The target was a TetR family transcriptional regulator from Streptomyces, or possibly one domain of it: MSPQTGFRETQRRRTRRALLDAALSEMTERSLGSLGLREVTRAAGVAPTAFYRHFRGMDELGTVLVEEALASLDDTVRDVLATTGDAGRRGDAVVQLVAELVRSRPAHVRFLVRERHGGVPAVREAIAGQLDRLAEETAVALGADPVSAGWDAADVTMLSRLLVDHMFMTASAFLAASLRGEDWSAATRTARAQLRLIHLGRAHWPG

The starting antibody Fv, numbered sequentially along each chain, was: VH: QVQLVQSGAEVKKPGASVKVSCKASGYTYTSDDINWVRQAPGQGLEWMGLIYLDDGSTNYAQKLQGRVTMTTDTSTSTAYMELRSLRSDDTAVYYCARRNILGIFKYWGQGTLVTVSS VL: DIQMTQSPSSLSASVGDRVTITCKASQNIDDRLGWYQQKPGKAPKRLIYSAQFLLSGVPSRFSGSGSGTEFTLTISNLQPEDFATYYCQQYLQPPFTFGQGTKLEIK

Modelled complex:
């Protein structure tokens, strides 16, 4: 590949990245549905026609942001869920992953929290699909754990969904603490305590 | 699923240059980096530097500054490491590696042996 | 640059033994420490992140501990497949330096 072709591909990547970053920046206080293409292109310093070279519309831009935020985590989440048979350490690892995600990608996490139940169907469905995959991986890990060995599939699914919802709630709590100018120590203690409570319940399920 | 496949072994003379490729497949975010690590025979692992896939910026080990250039080609999802002015003590297996969001070097290429001999 | 010092450089042990490898950082790295296993002719394999958490596929006989500047990797009930070289690595900040390695040999 020639140096000039490589330069043009690098420029295309930078323009696409600029559009994604501009959209995230514009969504600090706003939903995706309230944000127009022209606002994004103005913030990115490009013409509206440049937008269409990368995305068919704001809906597609939103689904790319969902993929950026969640798809690269599949292997990391799998590692965290497979961490030791000690449920206490596994819970701590889950809370650490959520904290690291919020610390390293706060704009993406804010976007996910807002848009999970937002007004853009394609993005809502993209988020739900990624969370369903996470719940499926969680269910595999729970099924392999001796504590829940022999649970029926419906109960394993129910617990998987609870744990995924707990991760989302914890991410939201960290963002809220940051907005109040607070550190995350209280939110971390709460998240860990909630996972410990869930683990105690697992030991006695179905009762 | 991230996989890293490197170019084959090379034999070079002192003073020459070598360019090792590392082709990535699977999902890659633009903020992720590709790291290069080398290992001389019987020796430990030495971090050489990194390149960020989103904007091509680099960070090189001080000892290699001026002799190493790291680049990417997004059309082929390939990273390159070029080491110039080779010396016999540059004989090593050269690895590319990718960090996950938690920072650990989780994904490694298979390694490329570069032999520098007269 | 943050220097990582491992000890011992090598050790011999028998199947079933418990071994401990230590790693010291030249400055505080919090919990930003990884452990890797490397077998001859192969790329390193990640074992542990954040000083204590096992990655997927790593047997529970491996454990890590420590924070700040001092860290340990412990292998209990040593198995034939555990004979390899082990590296610690800090990943708080570039350069992402490795310890010099610990070669674990069968007695």
């Amino acid at each position: 590949m020639s140096p000039q072709t490589g330069f043009r591909e690098t420029q295309r990547r930078r323009t696409r990245r600029a559009l994604l970053d501009a959209a995230l920046s514009e969504m600090t206080e706003r939903s995706l549905g309230s944000l127009g293409l022209r606002e994004v292109t103005r913030a990115a310093g490009v013409a509206p026609t440049a937008f269409y070279r990368h995305f068919r519309g704001m809906d597609e831009l939103g689904t790319v942001l969902v993929e950026e935020a969640l798809a690269s985590l599949d292997d990391t989440v799998r590692d965290v869920l497979a961490t030791t048979g000690d449920a206490g350490r596994r819970g701590d690892a889950v809370v650490q992953l959520v904290a690291e995600l919020v610390r390293s990608r706060p704009a993406h996490v804010r976007f996910l929290v807002r848009e999970r139940h937002g007004g853009v169907p394609a993005v809502r469905e993209a988020i739900a699909g990624q969370l369903d995959r996470l719940a499926e991986e969680t269910a595999v890990a729970l099924g392999a754990d001796p504590v829940s060995a022999g649970w029926d599939a419906a109960d394993v699914t129910m617990l998987s969904r609870l744990l995924v919802d707990h991760m989302f709630m914890t991410a939201s709590a960290f963002l809220a603490a940051s907005l109040r100018g607070e550190d995350w120590s209280a939110a971390t203690r709460t998240a860990r305590a909630q996972l410990r409570l869930i683990h105690l319940g697992r030991a006695h399920w179905p009762g | 699923q991230v996989q890293l496949v490197q170019s084959g072994a090379e034999v070079k003379k002192p003073g020459a240059s070598v360019k090792v490729s590392c082709k990535a497949s699977g999902y890659t975010y633009t903020s992720d980096d590709i790291n290069w690590v080398r290992q001389a025979p019987g020796q430990g692992l030495e971090w050489m530097g990194l390149i960020y896939l989103d904007d091509g910026s680099t960070n090189y080990a001080q000892k290699l500054q001026g002799r190493v250039t790291m680049t990417t080609d997004t059309s082929t999802s390939t990273a390159y490491m070029e080491l110039r002015s080779l010396r016999s003590d540059d004989t090593a297996v050269y690895y590319c590696a990718r960090r996950n969001i938690l920072g650990i070097f989780k994904y490694w290429g298979q390694g490329t042996l570069v032999t520098v001999s007269s | 640059d943050i220097q990582m010092t491992q000890s011992p450089s090598s050790l011999s042990a028998s199947v079933g033994d418990r071994v401990t490898i230590t790693c010291k950082a030249s400055q505080n790295i919090d919990d930003r420490l990884g452990w890797y296993q490397q077998k001859p002719g192969k790329a390193p394999k990640r074992l542990i992140y954040s000083a204590q958490f096992l990655l997927s596929g790593v047997p529970s006989r491996f454990s890590g501990s420590g924070s700040g500047t001092e860290f340990t990797l412990t292998i209990s009930n040593l198995q034939p497949e555990d004979f390899a070289t082990y590296y610690c690595q800090q990943y708080l900040q570039p350069p992402f330096t490795f310890g010099q390695g610990t070669k674990l040999e069968i007695k």

Every structure and outcome here came from computer prediction, and none was confirmed by experiment.

The first mutant combined heavy Y29->F, heavy Y107->R and light R32->F, and the calculation strongly disfavored it. In the starting design, heavy Y29 lay against target E68, heavy Y107 hydrogen-bonded to target D75, and light R32 formed a salt bridge with target E100. The mutant could not be placed reliably on the target, so no single change could be blamed. The starting design remained the current lead.

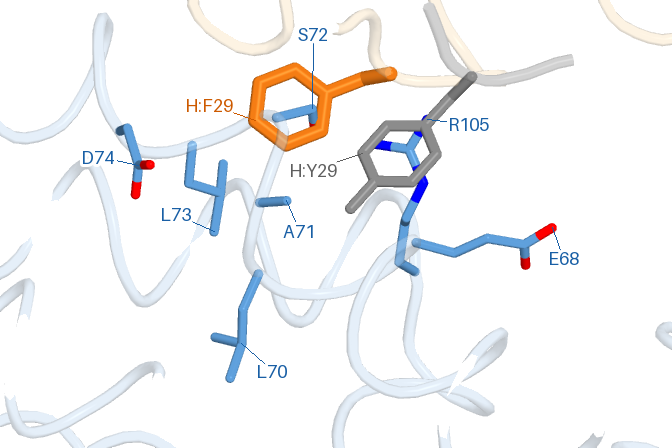
Heavy Y29->F, laid onto the earlier pose near target E68 and S72, with the old side chain gray, the new one orange and target residues blue. Only one of the repeated predictions is pictured each time, with dashes for its possible hydrogen bonds; the text follows the consensus of the predictions, so the two can differ.

With heavy T30->A, heavy I101->L and light P94->N, the calculation showed no real preference. Heavy 30 and light 94 had no stable contact before or after. In CDR-H3, heavy I101 had touched target L73, T76 and L101, while leucine touched target L97 and L101, apparently trading one hydrophobic fit for another. The changes were not kept.

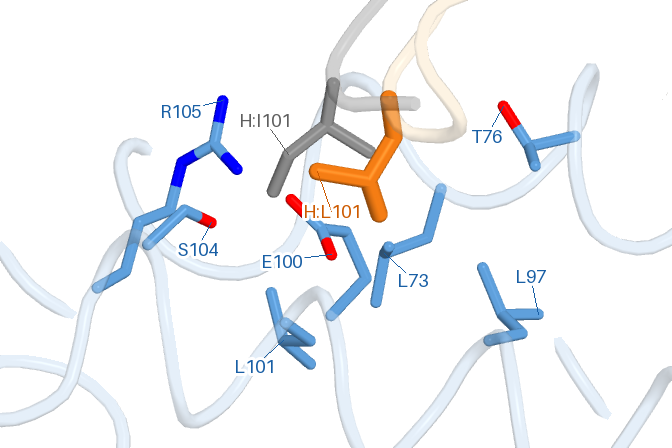
Heavy I101->L beside target L73, T76, L97 and L101.

Next came light R32->D, S50->Y and S56->H, a set heavily disfavored by the calculation. The original residues had supplied the salt bridge to target E100 and hydrogen bonds to target Q96 and D79, respectively. An aspartate facing target E100 might have been repelled, but without a dependable pose that was only an inference. The current lead stood.

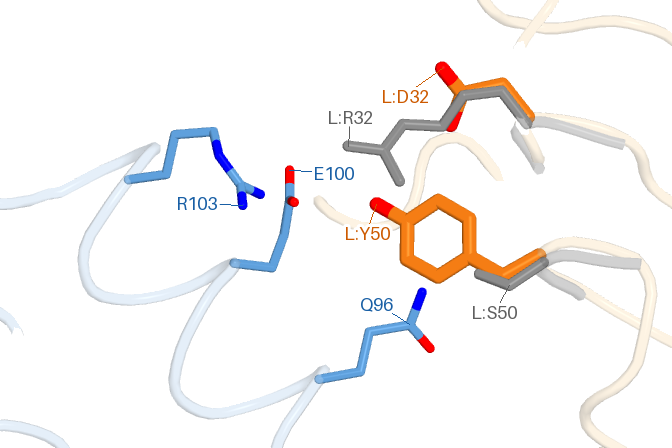
Light S50->Y and R32->D, laid onto the earlier pose near target Q96, E100 and R103.

Heavy Y29->K, heavy L102->Y and light Y49->K were together sharply disfavored. Heavy L102 had rested on target T76, L97 and E100, and light Y49, in the framework, had grazed target V80, T83, A93 and Q96. Adding a hydroxyl and a charge near this partly nonpolar surface may have been costly, though no trustworthy pose emerged to show it. This mutant was dropped.

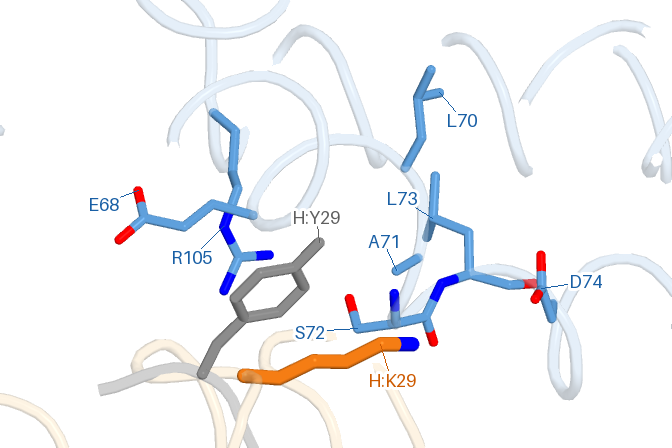
Heavy Y29->K, laid onto the earlier pose near target E68 and S72.

Then came heavy D32->Y, I101->F and L102->F, which the calculation favored. Heavy 32, in CDR-H1, exchanged its salt bridge with target R105 for contact with target S72 and a hydrogen bond to that residue's backbone. Both phenylalanines kept their predecessors' contacts, with heavy F101 adding target L97 and E100, and heavy F102 adding target V80 and Q96. The larger rings plausibly covered this helical surface more fully, although the credit belonged to the set. This mutant became the current lead.

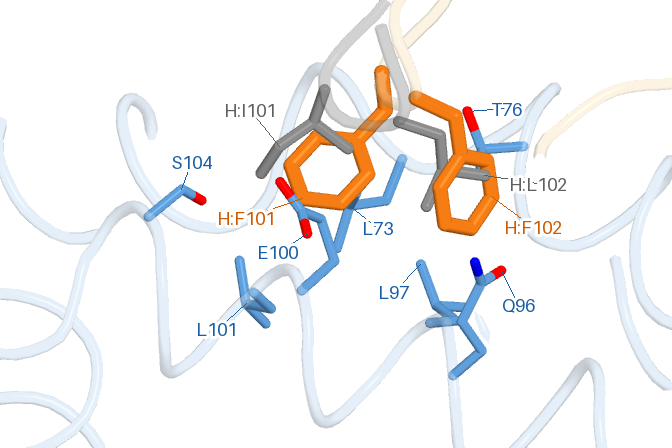
Heavy I101->F and L102->F among target L73, T76, Q96, L97, E100 and L101.

On that background, heavy Y32->I, heavy F102->Y and light L54->F were strongly disfavored, and no reliable pose was found. Isoleucine could not offer the side-chain hydrogen bond to target S72, and light L54 had bonded to target T83 through its backbone. Tyrosine at heavy 102 had again appeared in a poor mutant, hinting that a hydroxyl was unwelcome near target V80 and L97, but it was never tried alone. None of these changes was retained.

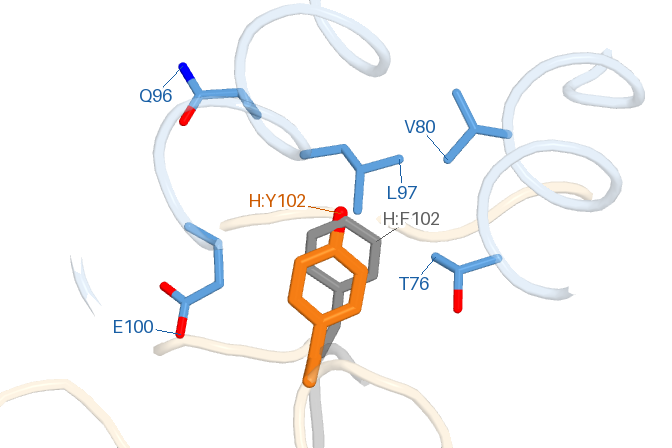
Heavy F102->Y near target T76, V80, Q96, L97 and E100.

The calculation disfavored the single change light R32->G. This CDR-L1 arginine had paired with target E100 while sitting near the like-charged target R103, and glycine made no lasting contact. The salt bridge was probably worth more than the repulsion cost, so the arginine stayed.

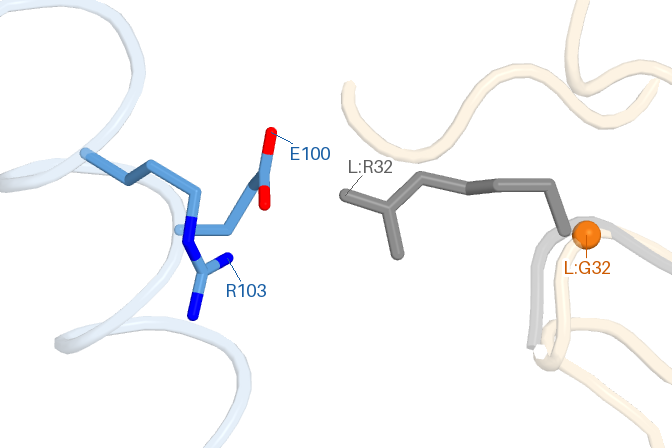
Light R32->G near target E100 and R103.

Light Y91->W, also made alone, was strongly favored by the calculation. The tyrosine in CDR-L3 had no consistent contact, whereas the larger tryptophan reached target E100, perhaps covering the nonpolar stretch of that side chain. The wider interface shifted too. Heavy F101 gained a backbone hydrogen bond to target T76 and heavy K106 engaged target D75, while light S50, L54 and S56 lost hydrogen bonds. The benefit may therefore have come partly from a reseating of the whole Fv. This mutant took over as the current lead.

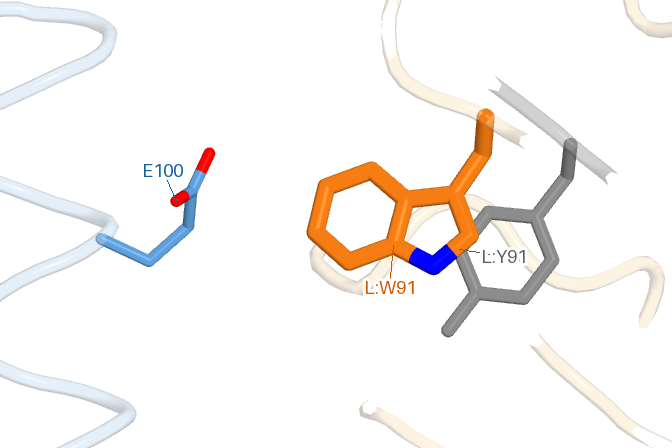
Light Y91->W beside target E100.

For heavy D54->G, heavy N100->L and light R32->K, the result was a mutant greatly disfavored by the calculation. In the current lead, heavy D54 formed a salt bridge with target R17 and heavy N100 hydrogen-bonded to target D79, and neither replacement side chain could do the same. Lysine preserved the charge at light 32 but with less reach. The pose was too uncertain to separate these effects, and the set was discarded.

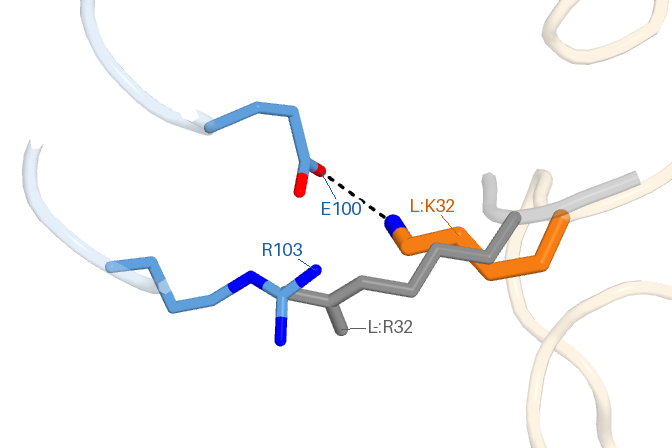
Light R32->K near target E100 and R103.

Heavy D54->E, D55->L and R98->I formed the next mutant, which was disfavored. In CDR-H2, heavy 54 swapped its salt bridge with target R17 for a backbone hydrogen bond to target R13, and heavy 55 kept touching target R17 but left R14. Heavy 98 lost its salt bridge with target D75, although heavy K106 picked one up. Poorer charge pairing was a reasonable explanation, and the current lead was unchanged.

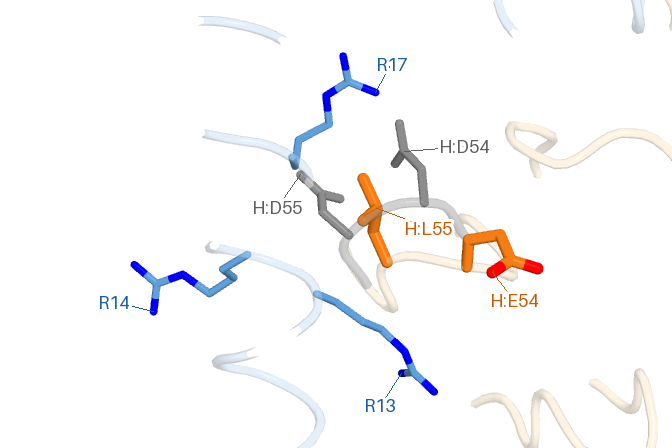
Heavy D55->L and D54->E near target R13, R14 and R17.

Heavy N100->T, heavy F101->L and light D31->Q were neither favored nor disfavored. Hydrogen bonds from heavy 100 to target D79 and from light 31 to target Q96 faded to glancing contacts. Leucine at heavy 101 held on to target T76, E100 and L101 but gave up L73, L97 and R105. New contacts elsewhere, including heavy Y32 against target R105, may have compensated. These changes were left behind.

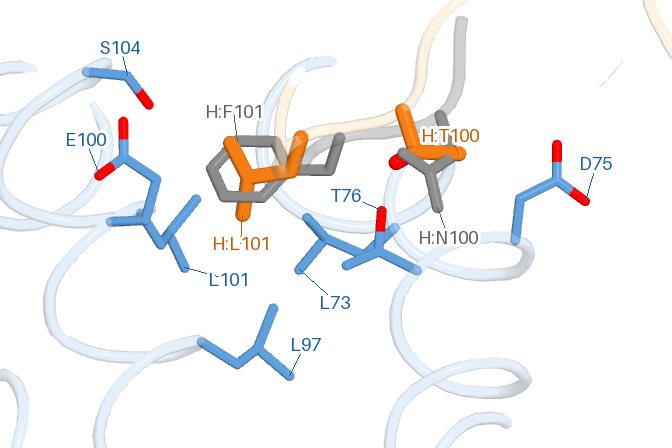
Heavy F101->L and N100->T near target L73, D75, T76, L97 and L101.

Taken by itself, heavy F102->N was disfavored by the calculation. Phenylalanine had spanned target T76, V80, Q96, L97 and E100, while the small, polar asparagine reached only T76. Nearby polar contacts also rearranged, but the simplest reading was that this site needed hydrophobic bulk. The phenylalanine stayed.

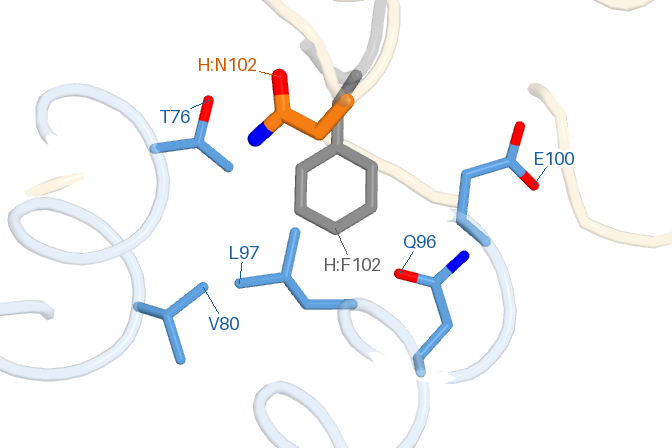
Heavy F102->N near target T76, V80, Q96, L97 and E100.

Another mutant carried heavy S31->N, light D31->E and light Q52->E, and the calculation favored it. Heavy 31 only brushed target S72 either way. The longer glutamate at light 31 kept the hydrogen bond to target Q96, lay against that residue and reached target R103 for a salt bridge, despite nearing the acidic target E100. In CDR-L2, light 52 went from a hydrogen bond with target R89 to a salt bridge plus a backbone hydrogen bond. The new charge pairs were the likely source of the gain, though neither was isolated. All three changes entered the current lead.

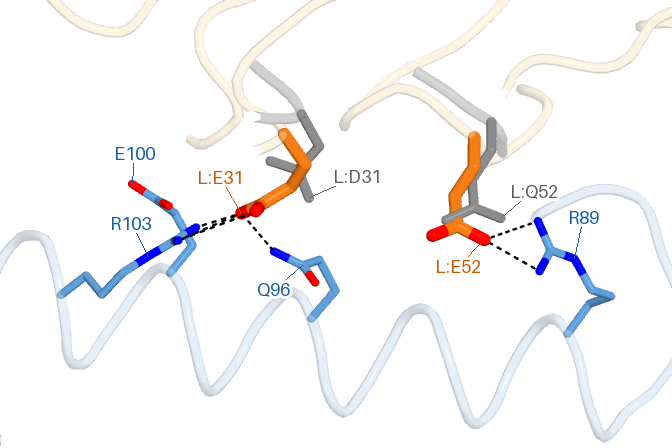
Light D31->E and Q52->E near target R89, Q96, E100 and R103.

Heavy N100->T on its own left the calculation essentially indifferent. The asparagine's hydrogen bond to target D79 gave way to faint contact with target T76 and D79. That bond seemed dispensable, perhaps because heavy K106 and light R46 also paired with target D79 in the current lead. The asparagine was retained.

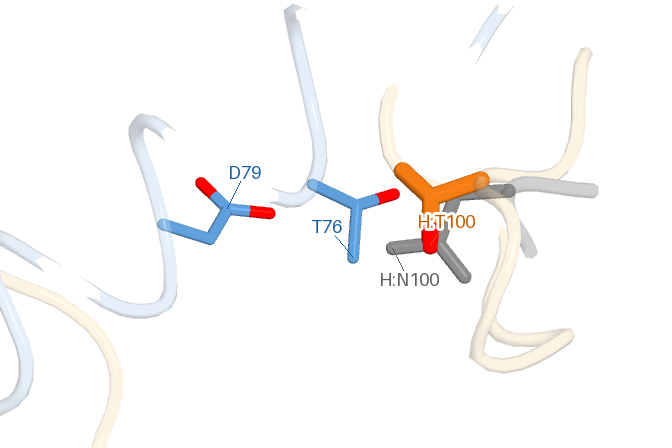
Heavy N100->T near target T76 and D79.

Combining heavy D33->E, L53->F and N100->T made no appreciable difference to the calculation. Heavy 33 had no stable contact in either form, heavy 53 only skimmed target R13, and heavy 100 again lost its bond to target D79. Heavy Y29 and Y107 gained contact with target E67 and D75, respectively, without a net benefit, so the current lead held.

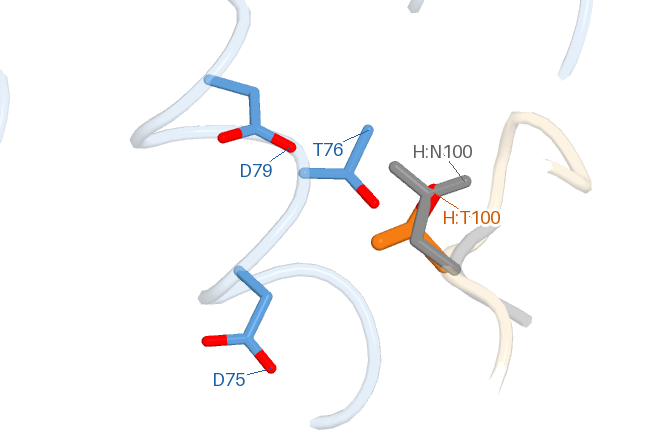
Heavy N100->T near target D75, T76 and D79.

The best design overall carried heavy S31->N, D32->Y, I101->F and L102->F with light D31->E, Q52->E and Y91->W. It was strongly favored over the start, and its interface was predicted with confidence.

Its sequence was: VH: QVQLVQSGAEVKKPGASVKVSCKASGYTYTNYDINWVRQAPGQGLEWMGLIYLDDGSTNYAQKLQGRVTMTTDTSTSTAYMELRSLRSDDTAVYYCARRNFFGIFKYWGQGTLVTVSS VL: DIQMTQSPSSLSASVGDRVTITCKASQNIDERLGWYQQKPGKAPKRLIYSAEFLLSGVPSRFSGSGSGTEFTLTISNLQPEDFATYYCQQWLQPPFTFGQGTKLEIK

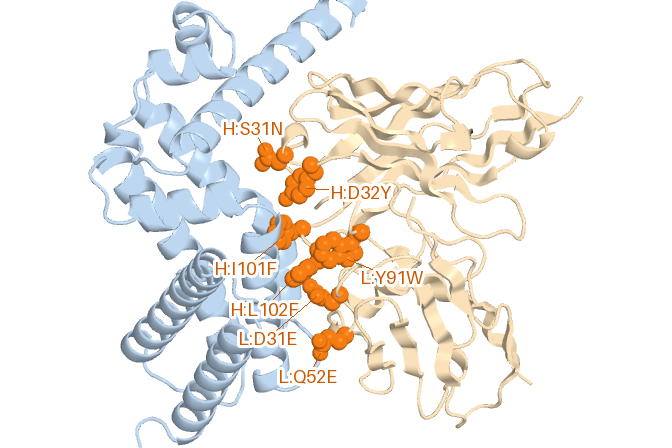
The whole final complex, with the target pale blue, the binder pale orange and side chains that differ from the start as orange spheres.

So what did this target want from a binder? At the center, the predictions favored hydrophobic side chains at heavy 101 and 102, covering target L73, T76, V80, L97 and L101. Phenylalanine served at both, though leucine at heavy 101 was tolerated alongside other changes. Tryptophan at light 91, against target E100, was the clearest single gain.

Around that core, the predictions favored complementary charges. Light R32 met target E100, and heavy R98, heavy K106 and light R46 met target D75 and D79. Glutamates at light 31 and 52 answered target R103 and R89, and aspartates at heavy 54 and 55 seemed to suit target R17 and R14. Heavy 100 accepted either asparagine or threonine.

The things to avoid, by these predictions, were a small polar residue at heavy 102, possibly tyrosine there as well, and the loss of light R32, since every mutant that replaced that arginine was disfavored.